Scientist: How does a binder grip a surface crowded with carboxylates, yet interrupted by an exposed phenylalanine and an arginine? That is the problem at this site on the SUF system Fe-S cluster assembly protein from Pseudomonadota.

The target is: MNETLTPYIKKPEGADDKPIESGARPRTPEELRPDIVDALRTVYDPEIPVNIYDLGLIYNFEIDEDYFVDVSMTLTAPGCPVAETFPGIVENAVKSVVGVSDARVELTFDPPWTMDNMSEEAKLELGMI

The starting minibinder, 63 residues long, is: GEEEKEEMLAILAAEKRKMLKYIRNLIKEAYRKGESPEIIKFYNQLYKITKEIFKELRKKILQ

Predicted complex (target, then binder):
Amino acid sequence: MNETLTPYIKKPEGADDKPIESGARPRTPEELRPDIVDALRTVYDPEIPVNIYDLGLIYNFEIDEDYFVDVSMTLTAPGCPVAETFPGIVENAVKSVVGVSDARVELTFDPPWTMDNMSEEAKLELGMI
Amino acid sequence: GEEEKEEMLAILAAEKRKMLKYIRNLIKEAYRKGESPEIIKFYNQLYKITKEIFKELRKKILQ
């Protein structure tokens, strides 16, 4: 009975959080990529306490000519509860990056996620290696 | 002129956002309703085709 499982945002402690200032100019797609990765790392799985990027849920993302970001991602288990809410939370996190005009998550289960998708650092943190 | 091209590009981007948002909502509802993988795949293909169409229209404006 895990009816209250929801993804959540956890910002890194001690990070220098720069507010979006008036007059900031758009960055190139190459400049946006690290900030998009950082935004993805603020989103946490409700069952496994690891951010979704290090958990290996993000298969790829693309930034197009209008600065729309398409994210391809999966879930740790197929199921209807989190599939309704997870894409929106991820989309909002990516849209928060200055220079991103819109974001869409494509949820896919092919290939299915396995624990081997996790980063080496995440595996170490969880005591798996 | 070039100002007219910039206006056309802005209109095109707005229409692209509107159409992609509509398809995105179809996909979201499909997941919520537990629709078959085939239906989800169809909507994702529609999304990708729509993006390709707008990319080609953008190229024509820039020519």

Colleague: All the structures and binding outcomes here are computed predictions, not measurements. The binder lays two helices against the target's strands and loops. Helix 1 covers target F68 and reaches the acids around it, while helix 2 faces target D70, R104 and E106.

Scientist: Binder E2, in helix 1, has no steady contact with the target. After E2D, is binding more or less avid?

Colleague: Apparently neither; predicted binding looks unchanged. The shorter acid makes no lasting contact either, though binder Y47 stops packing against target D70. The starting design remains the current lead.

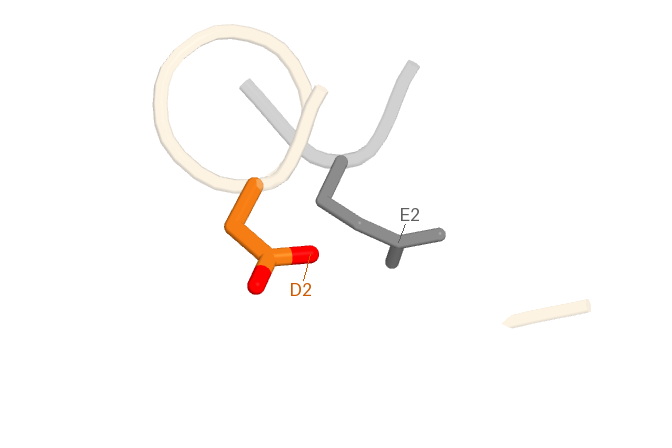
E2D is shown with the old side chain gray and the new one orange; target residues, blue in close-ups, are too distant to appear. Throughout, dashed lines are the polar contacts of just the one model drawn; the text follows the consensus of the predictions, so the two can differ.

Scientist: Binder L20, in helix 1, rests against target F68. Would L20M make the binder better?

Colleague: Probably not; it is predicted to be worse, and the variant cannot be placed confidently on the target. Branched leucine may fit the ring better than the longer, more flexible methionine.

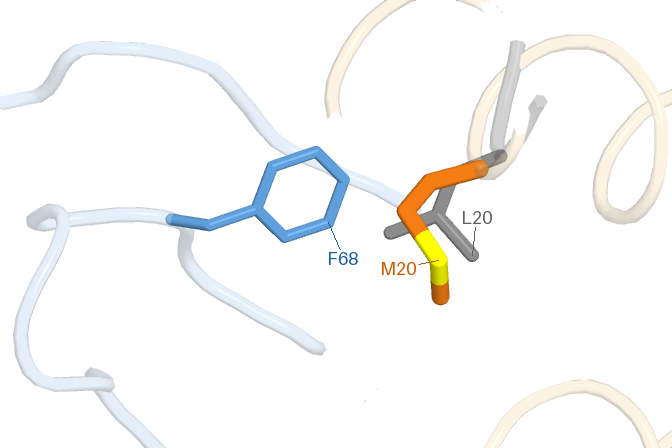
L20M is shown with target F68.

Scientist: Binder K16, a turn away, forms salt bridges with target D64, E65 and D66 and touches F68. Is binding preserved in the K16H variant?

Colleague: No, predicted binding is reduced, and no reliable arrangement emerges. Histidine is shorter and mostly neutral, so it probably cannot serve that acidic cluster as lysine does.

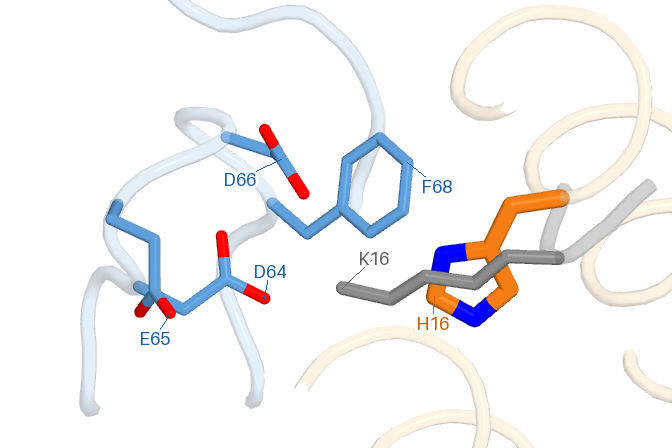
K16H is shown with target D64, E65, D66 and F68.

Scientist: In helix 2, binder Y47 hydrogen-bonds to target D70 and lies against both D70 and R104. Does Y47E bind more or less avidly?

Colleague: Less avidly, the prediction suggests, with the binder's placement uncertain. Losing the ring and bringing negative charge toward target D70 could both contribute.

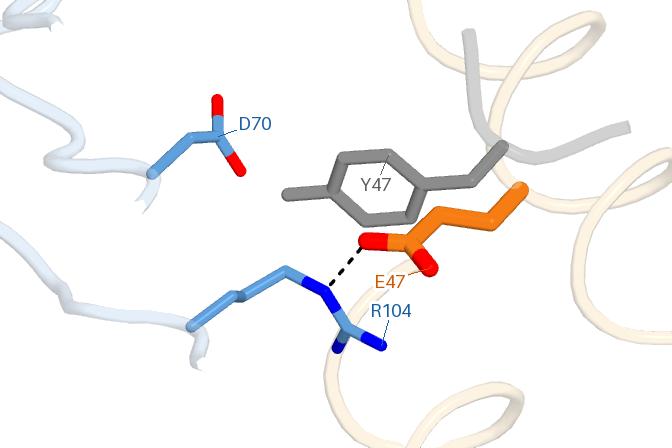
Y47E is shown with target D70 and R104.

Scientist: Binder R24, in helix 1, pairs with target D102, hydrogen-bonds to the A103 backbone and leans on R104. Would R24D be an improvement?

Colleague: Probably, yes; it is predicted to bind better. The aspartate gives up the bonds to target D102 and A103 but forms a salt bridge with R104. Replacing neighbouring positive charges with a complementary pair likely outweighs that loss. This variant becomes the current lead.

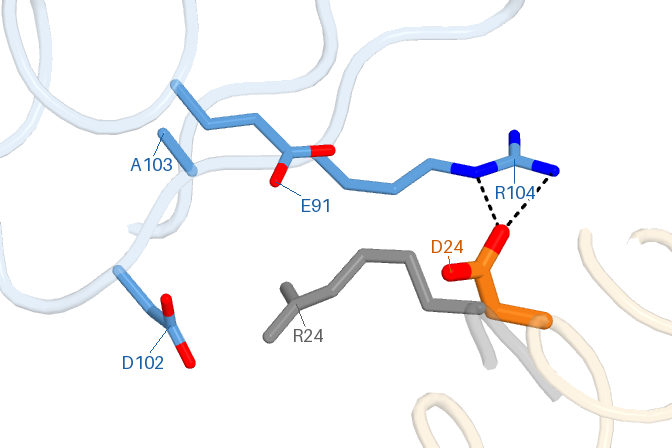
R24D is shown with target E91, D102, A103 and R104.

Scientist: With R24D in place, binder Y47 still meets target D70 and R104. Is binding preserved with Y47E on this background?

Colleague: No, predicted binding is greatly reduced, again without a trustworthy placement. As before, an acid seems a poor substitute for a ring that can donate a hydrogen bond to target D70.

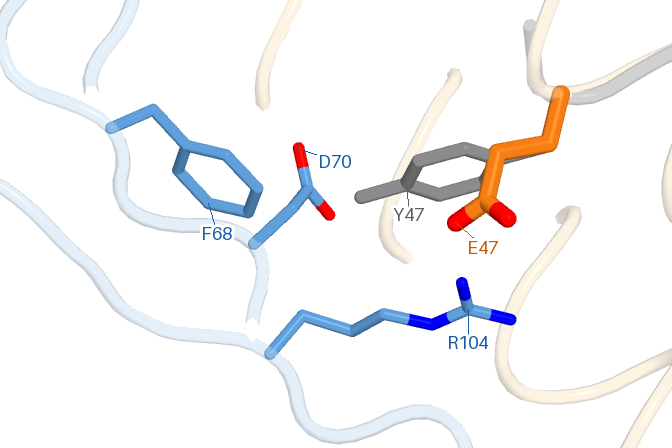
Y47E, laid onto the earlier design's pose, is shown with target F68, D70 and R104.

Scientist: Suppose that tyrosine beside target D70 and R104 becomes a base. After Y47R, is binding more or less avid?

Colleague: Apparently neither; computed binding is about the same. Arginine forms a salt bridge with target D70 but also lies against the positive R104, so attraction and repulsion may roughly cancel. The current lead keeps tyrosine.

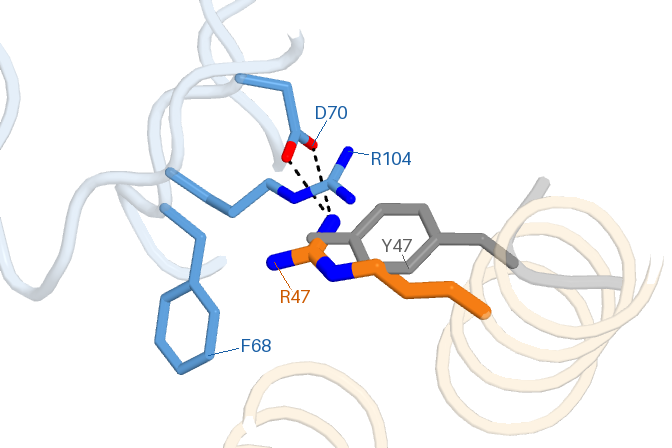
Y47R is shown with target F68, D70 and R104.

Scientist: Binder A13, in helix 1, only grazes target D66. Would A13I make the binder better?

Colleague: Probably, yes, and the predicted gain is large. Isoleucine settles against target D66 and F68. It likely fills space that alanine leaves empty, extending the nonpolar cover over the ring. A13I joins R24D in the current lead.

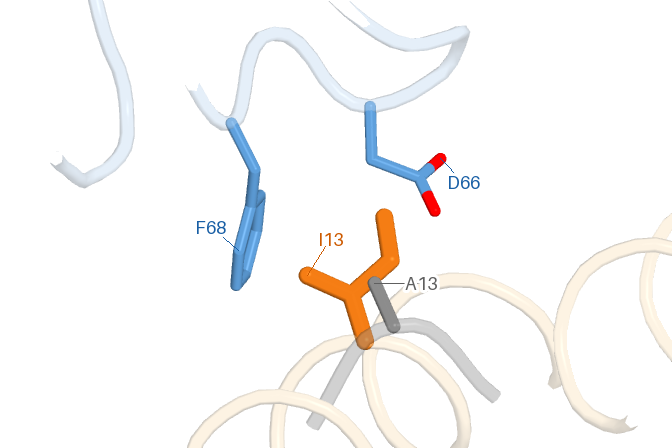
A13I is shown with target D66 and F68.

Scientist: Binder R58, in helix 2, touches target E65 and now forms a salt bridge with D66. Is binding preserved in the R58K variant?

Colleague: No, it is predicted to fall. Lysine keeps those contacts, but binder K16 loses its bridge to target E65. Arginine's reach and broad charged tip may help hold the binder in register with this loop.

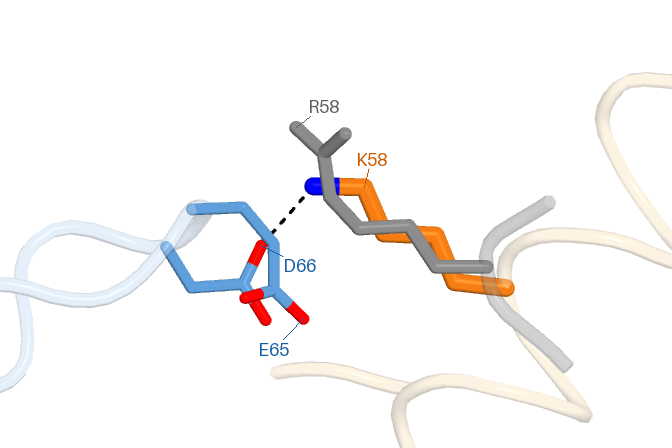
R58K is shown with target E65 and D66.

Scientist: And with R58H, replacing that same partner of target E65 and D66, is binding more or less avid?

Colleague: Less avid, by the prediction. Histidine touches target E65 but lacks the bridge to D66. Binder Y47 gains packing against target D70, while binder I13, K16 and R17 all lose theirs against target F68. That suggests a shorter residue here can disturb the other helix. Arginine stays.

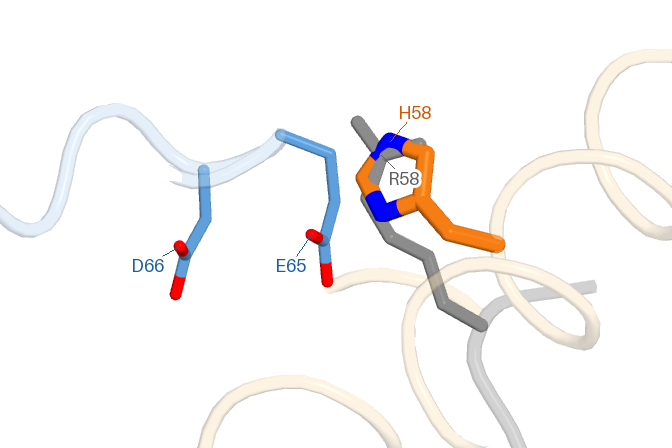
R58H is shown with target E65 and D66.

Scientist: Binder N44, in helix 2, hydrogen-bonds to target R104. Would N44Y improve the design?

Colleague: Probably not; the prediction is far worse. Tyrosine reaches target E106 and bonds to the L107 backbone, but the bond to R104 goes, and binder Y31 loses its own bond to that backbone. The bulky ring may displace more useful interactions than it adds.

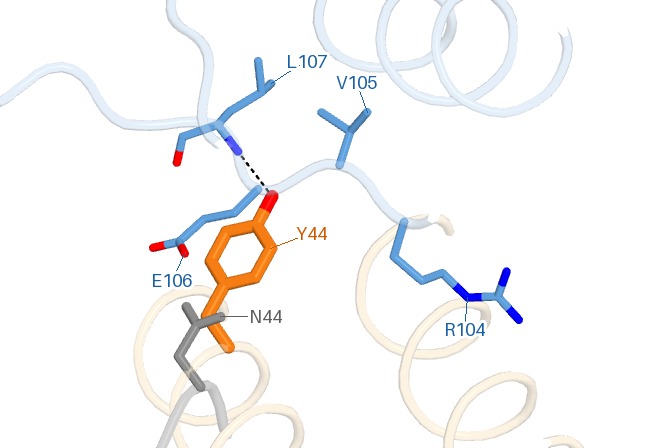
N44Y is shown with target R104, V105, E106 and L107.

Scientist: N44D keeps the size of the asparagine that meets target R104, but adds a charge. Is binding preserved?

Colleague: No, modelled binding drops sharply. Aspartate forms a salt bridge with target R104 yet sits near E106, and binder K16 loses its bridge to target E65. Repulsion from E106 may outweigh the new pairing. Together, these swaps suggest a need for a small, neutral, polar residue.

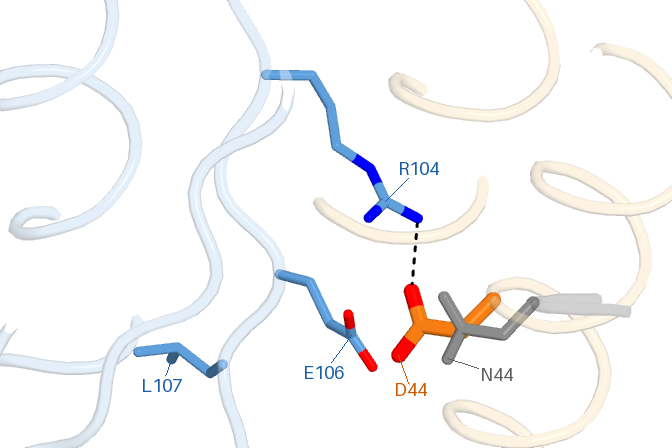
N44D is shown with target R104, E106 and L107.

Scientist: Binder K21, in helix 1, sits near another positive charge, target K95. After K21R, does the binder hold on more or less avidly?

Colleague: More avidly, it seems from the prediction. Arginine is still near target K95 but adds a salt bridge with D102, the acid that binder R24 once engaged. That bridge plausibly explains the gain, and K21R enters the current lead.

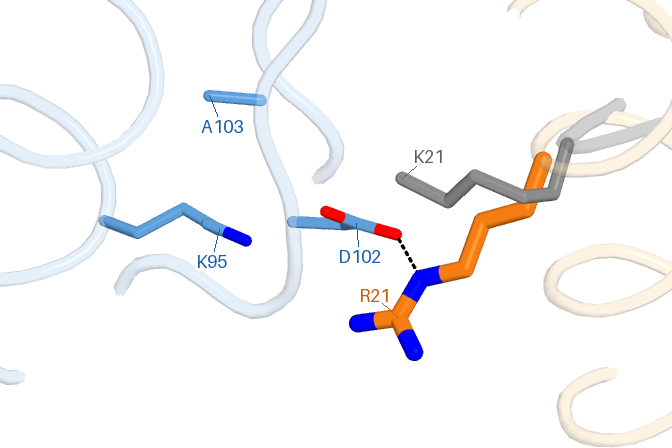
K21R is shown with target K95, D102 and A103.

Scientist: Further along helix 1, binder K28 pairs with target E91. Would K28R make the binder better?

Colleague: Probably not; predicted binding is weaker. Arginine makes the same salt bridge, so the contacts do not explain the decline. Lysine stays.

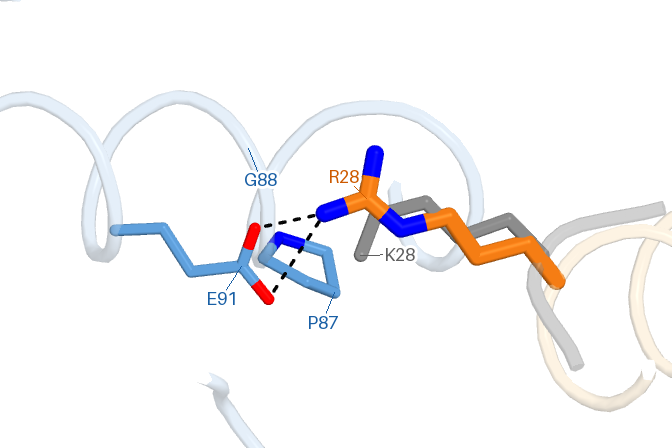
K28R is shown with target P87, G88 and E91.

Scientist: Next door, binder I27 just brushes target R104. Is binding preserved in the I27A variant?

Colleague: Preserved and improved, according to the prediction. Alanine also has little contact, but its neighbours change. Binder D24 recovers a bridge to target R104 that has lapsed in the current lead, and binder K28 settles against target P87, though also near R104's like charge. Binder Y31 loses its packing against target L107. Less bulk may let the helix seat better overall. I27A is carried forward.

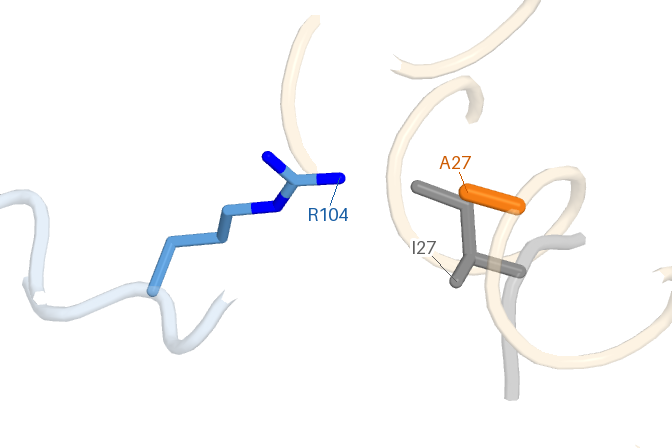
I27A is shown with target R104.

Scientist: Binder K28 now touches target P87, pairs with E91 and hydrogen-bonds to the V105 backbone, close to R104. After K28L, is binding more or less avid?

Colleague: It is expected to be less avid. Leucine finds no stable contact with the target. Lysine's polar interactions are apparently worth more than any relief from repulsion by target R104.

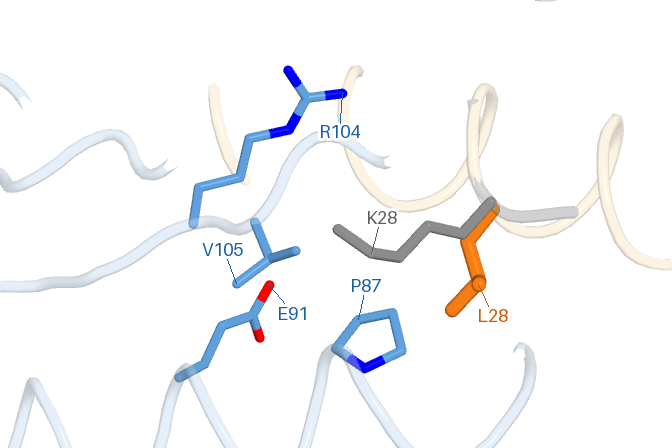
K28L is shown with target P87, E91, R104 and V105.

Scientist: Binder Y47 still bonds to target D70 and lies against D70 and R104. Would Y47R help, now that the current lead also carries A13I+K21R+I27A?

Colleague: Probably not; here it is predicted to be far worse. Arginine again pairs with target D70 and lies against R104, but binder K28 loses its contacts with target P87 and E91 and is no longer near R104. The interface may now have less freedom to accommodate the extra charge. A swap that is neutral on one background can be costly on another.

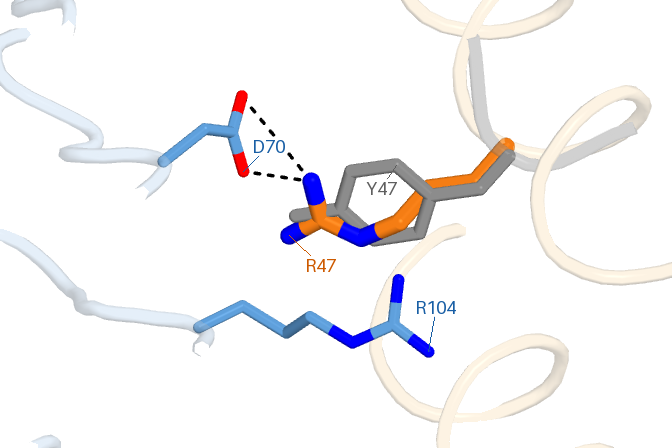
Y47R is shown with target D70 and R104.

Scientist: Binder K55, in helix 2, rests against target E65. Is binding preserved in the K55H variant?

Colleague: Yes, predicted binding is essentially preserved. Histidine keeps the packing and adds a hydrogen bond to target E65, while binder K16 loses its bridge to that acid. The changes may offset each other, and the current lead keeps lysine.

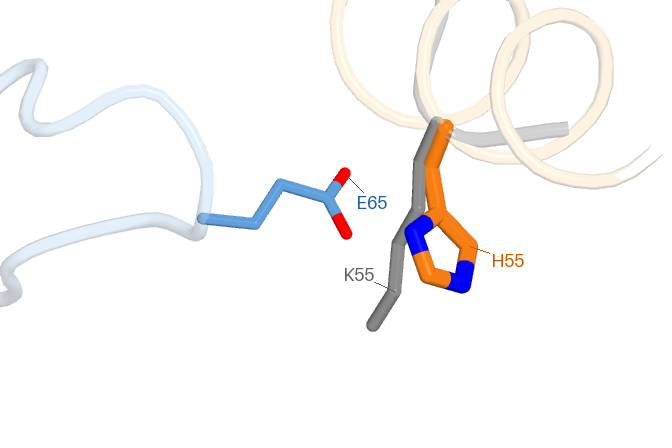
K55H is shown with target E65.

Scientist: Which design comes out best overall?

Colleague: The one carrying A13I+K21R+R24D+I27A. It is predicted to bind far better than the starting design, with a confidently modelled interface.

Its sequence is: GEEEKEEMLAILIAEKRKMLRYIDNLAKEAYRKGESPEIIKFYNQLYKITKEIFKELRKKILQ

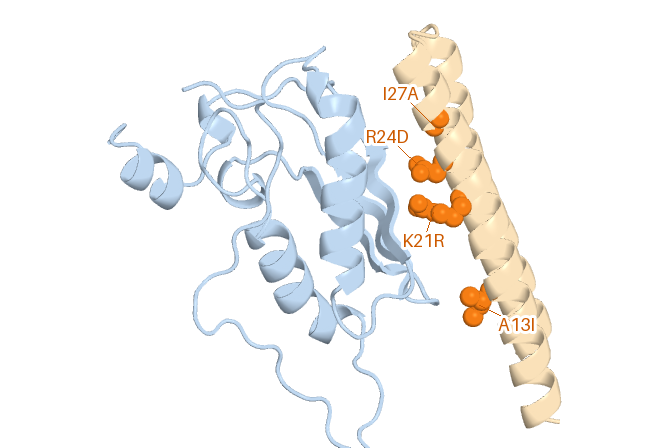
The whole final complex is shown with the target pale blue, the binder pale orange and the side chains of A13I+K21R+R24D+I27A as orange spheres.

Scientist: So what does this target want from a binder?

Colleague: The predictions favor nonpolar cover over target F68, supplied by binder I13 and L20 and the stems of K16 and R17. Around it, they favor long basic side chains: binder K16 and R58 at the target's D64 to D66 stretch, binder R17 and R21 at target D102, and binder K28 at target E91. Binder K48 and K51 also form salt bridges, and binder Y31 and R32 add packing, though no variant tests them.

Around target R104, the preferred binder residues are an acid at 24, a small side chain at 27, a neutral amide at 44 and tyrosine at 47. The predictions disfavor acids at 44 or 47, where target carboxylates lie close, along with a bulky ring at 44, histidine at 16 or 58, leucine at 28 and, in the final setting, arginine at 47. Even conservative swaps call for care: the predictions prefer leucine to methionine at 20, arginine to lysine at 21 and 58, and lysine to arginine at 28.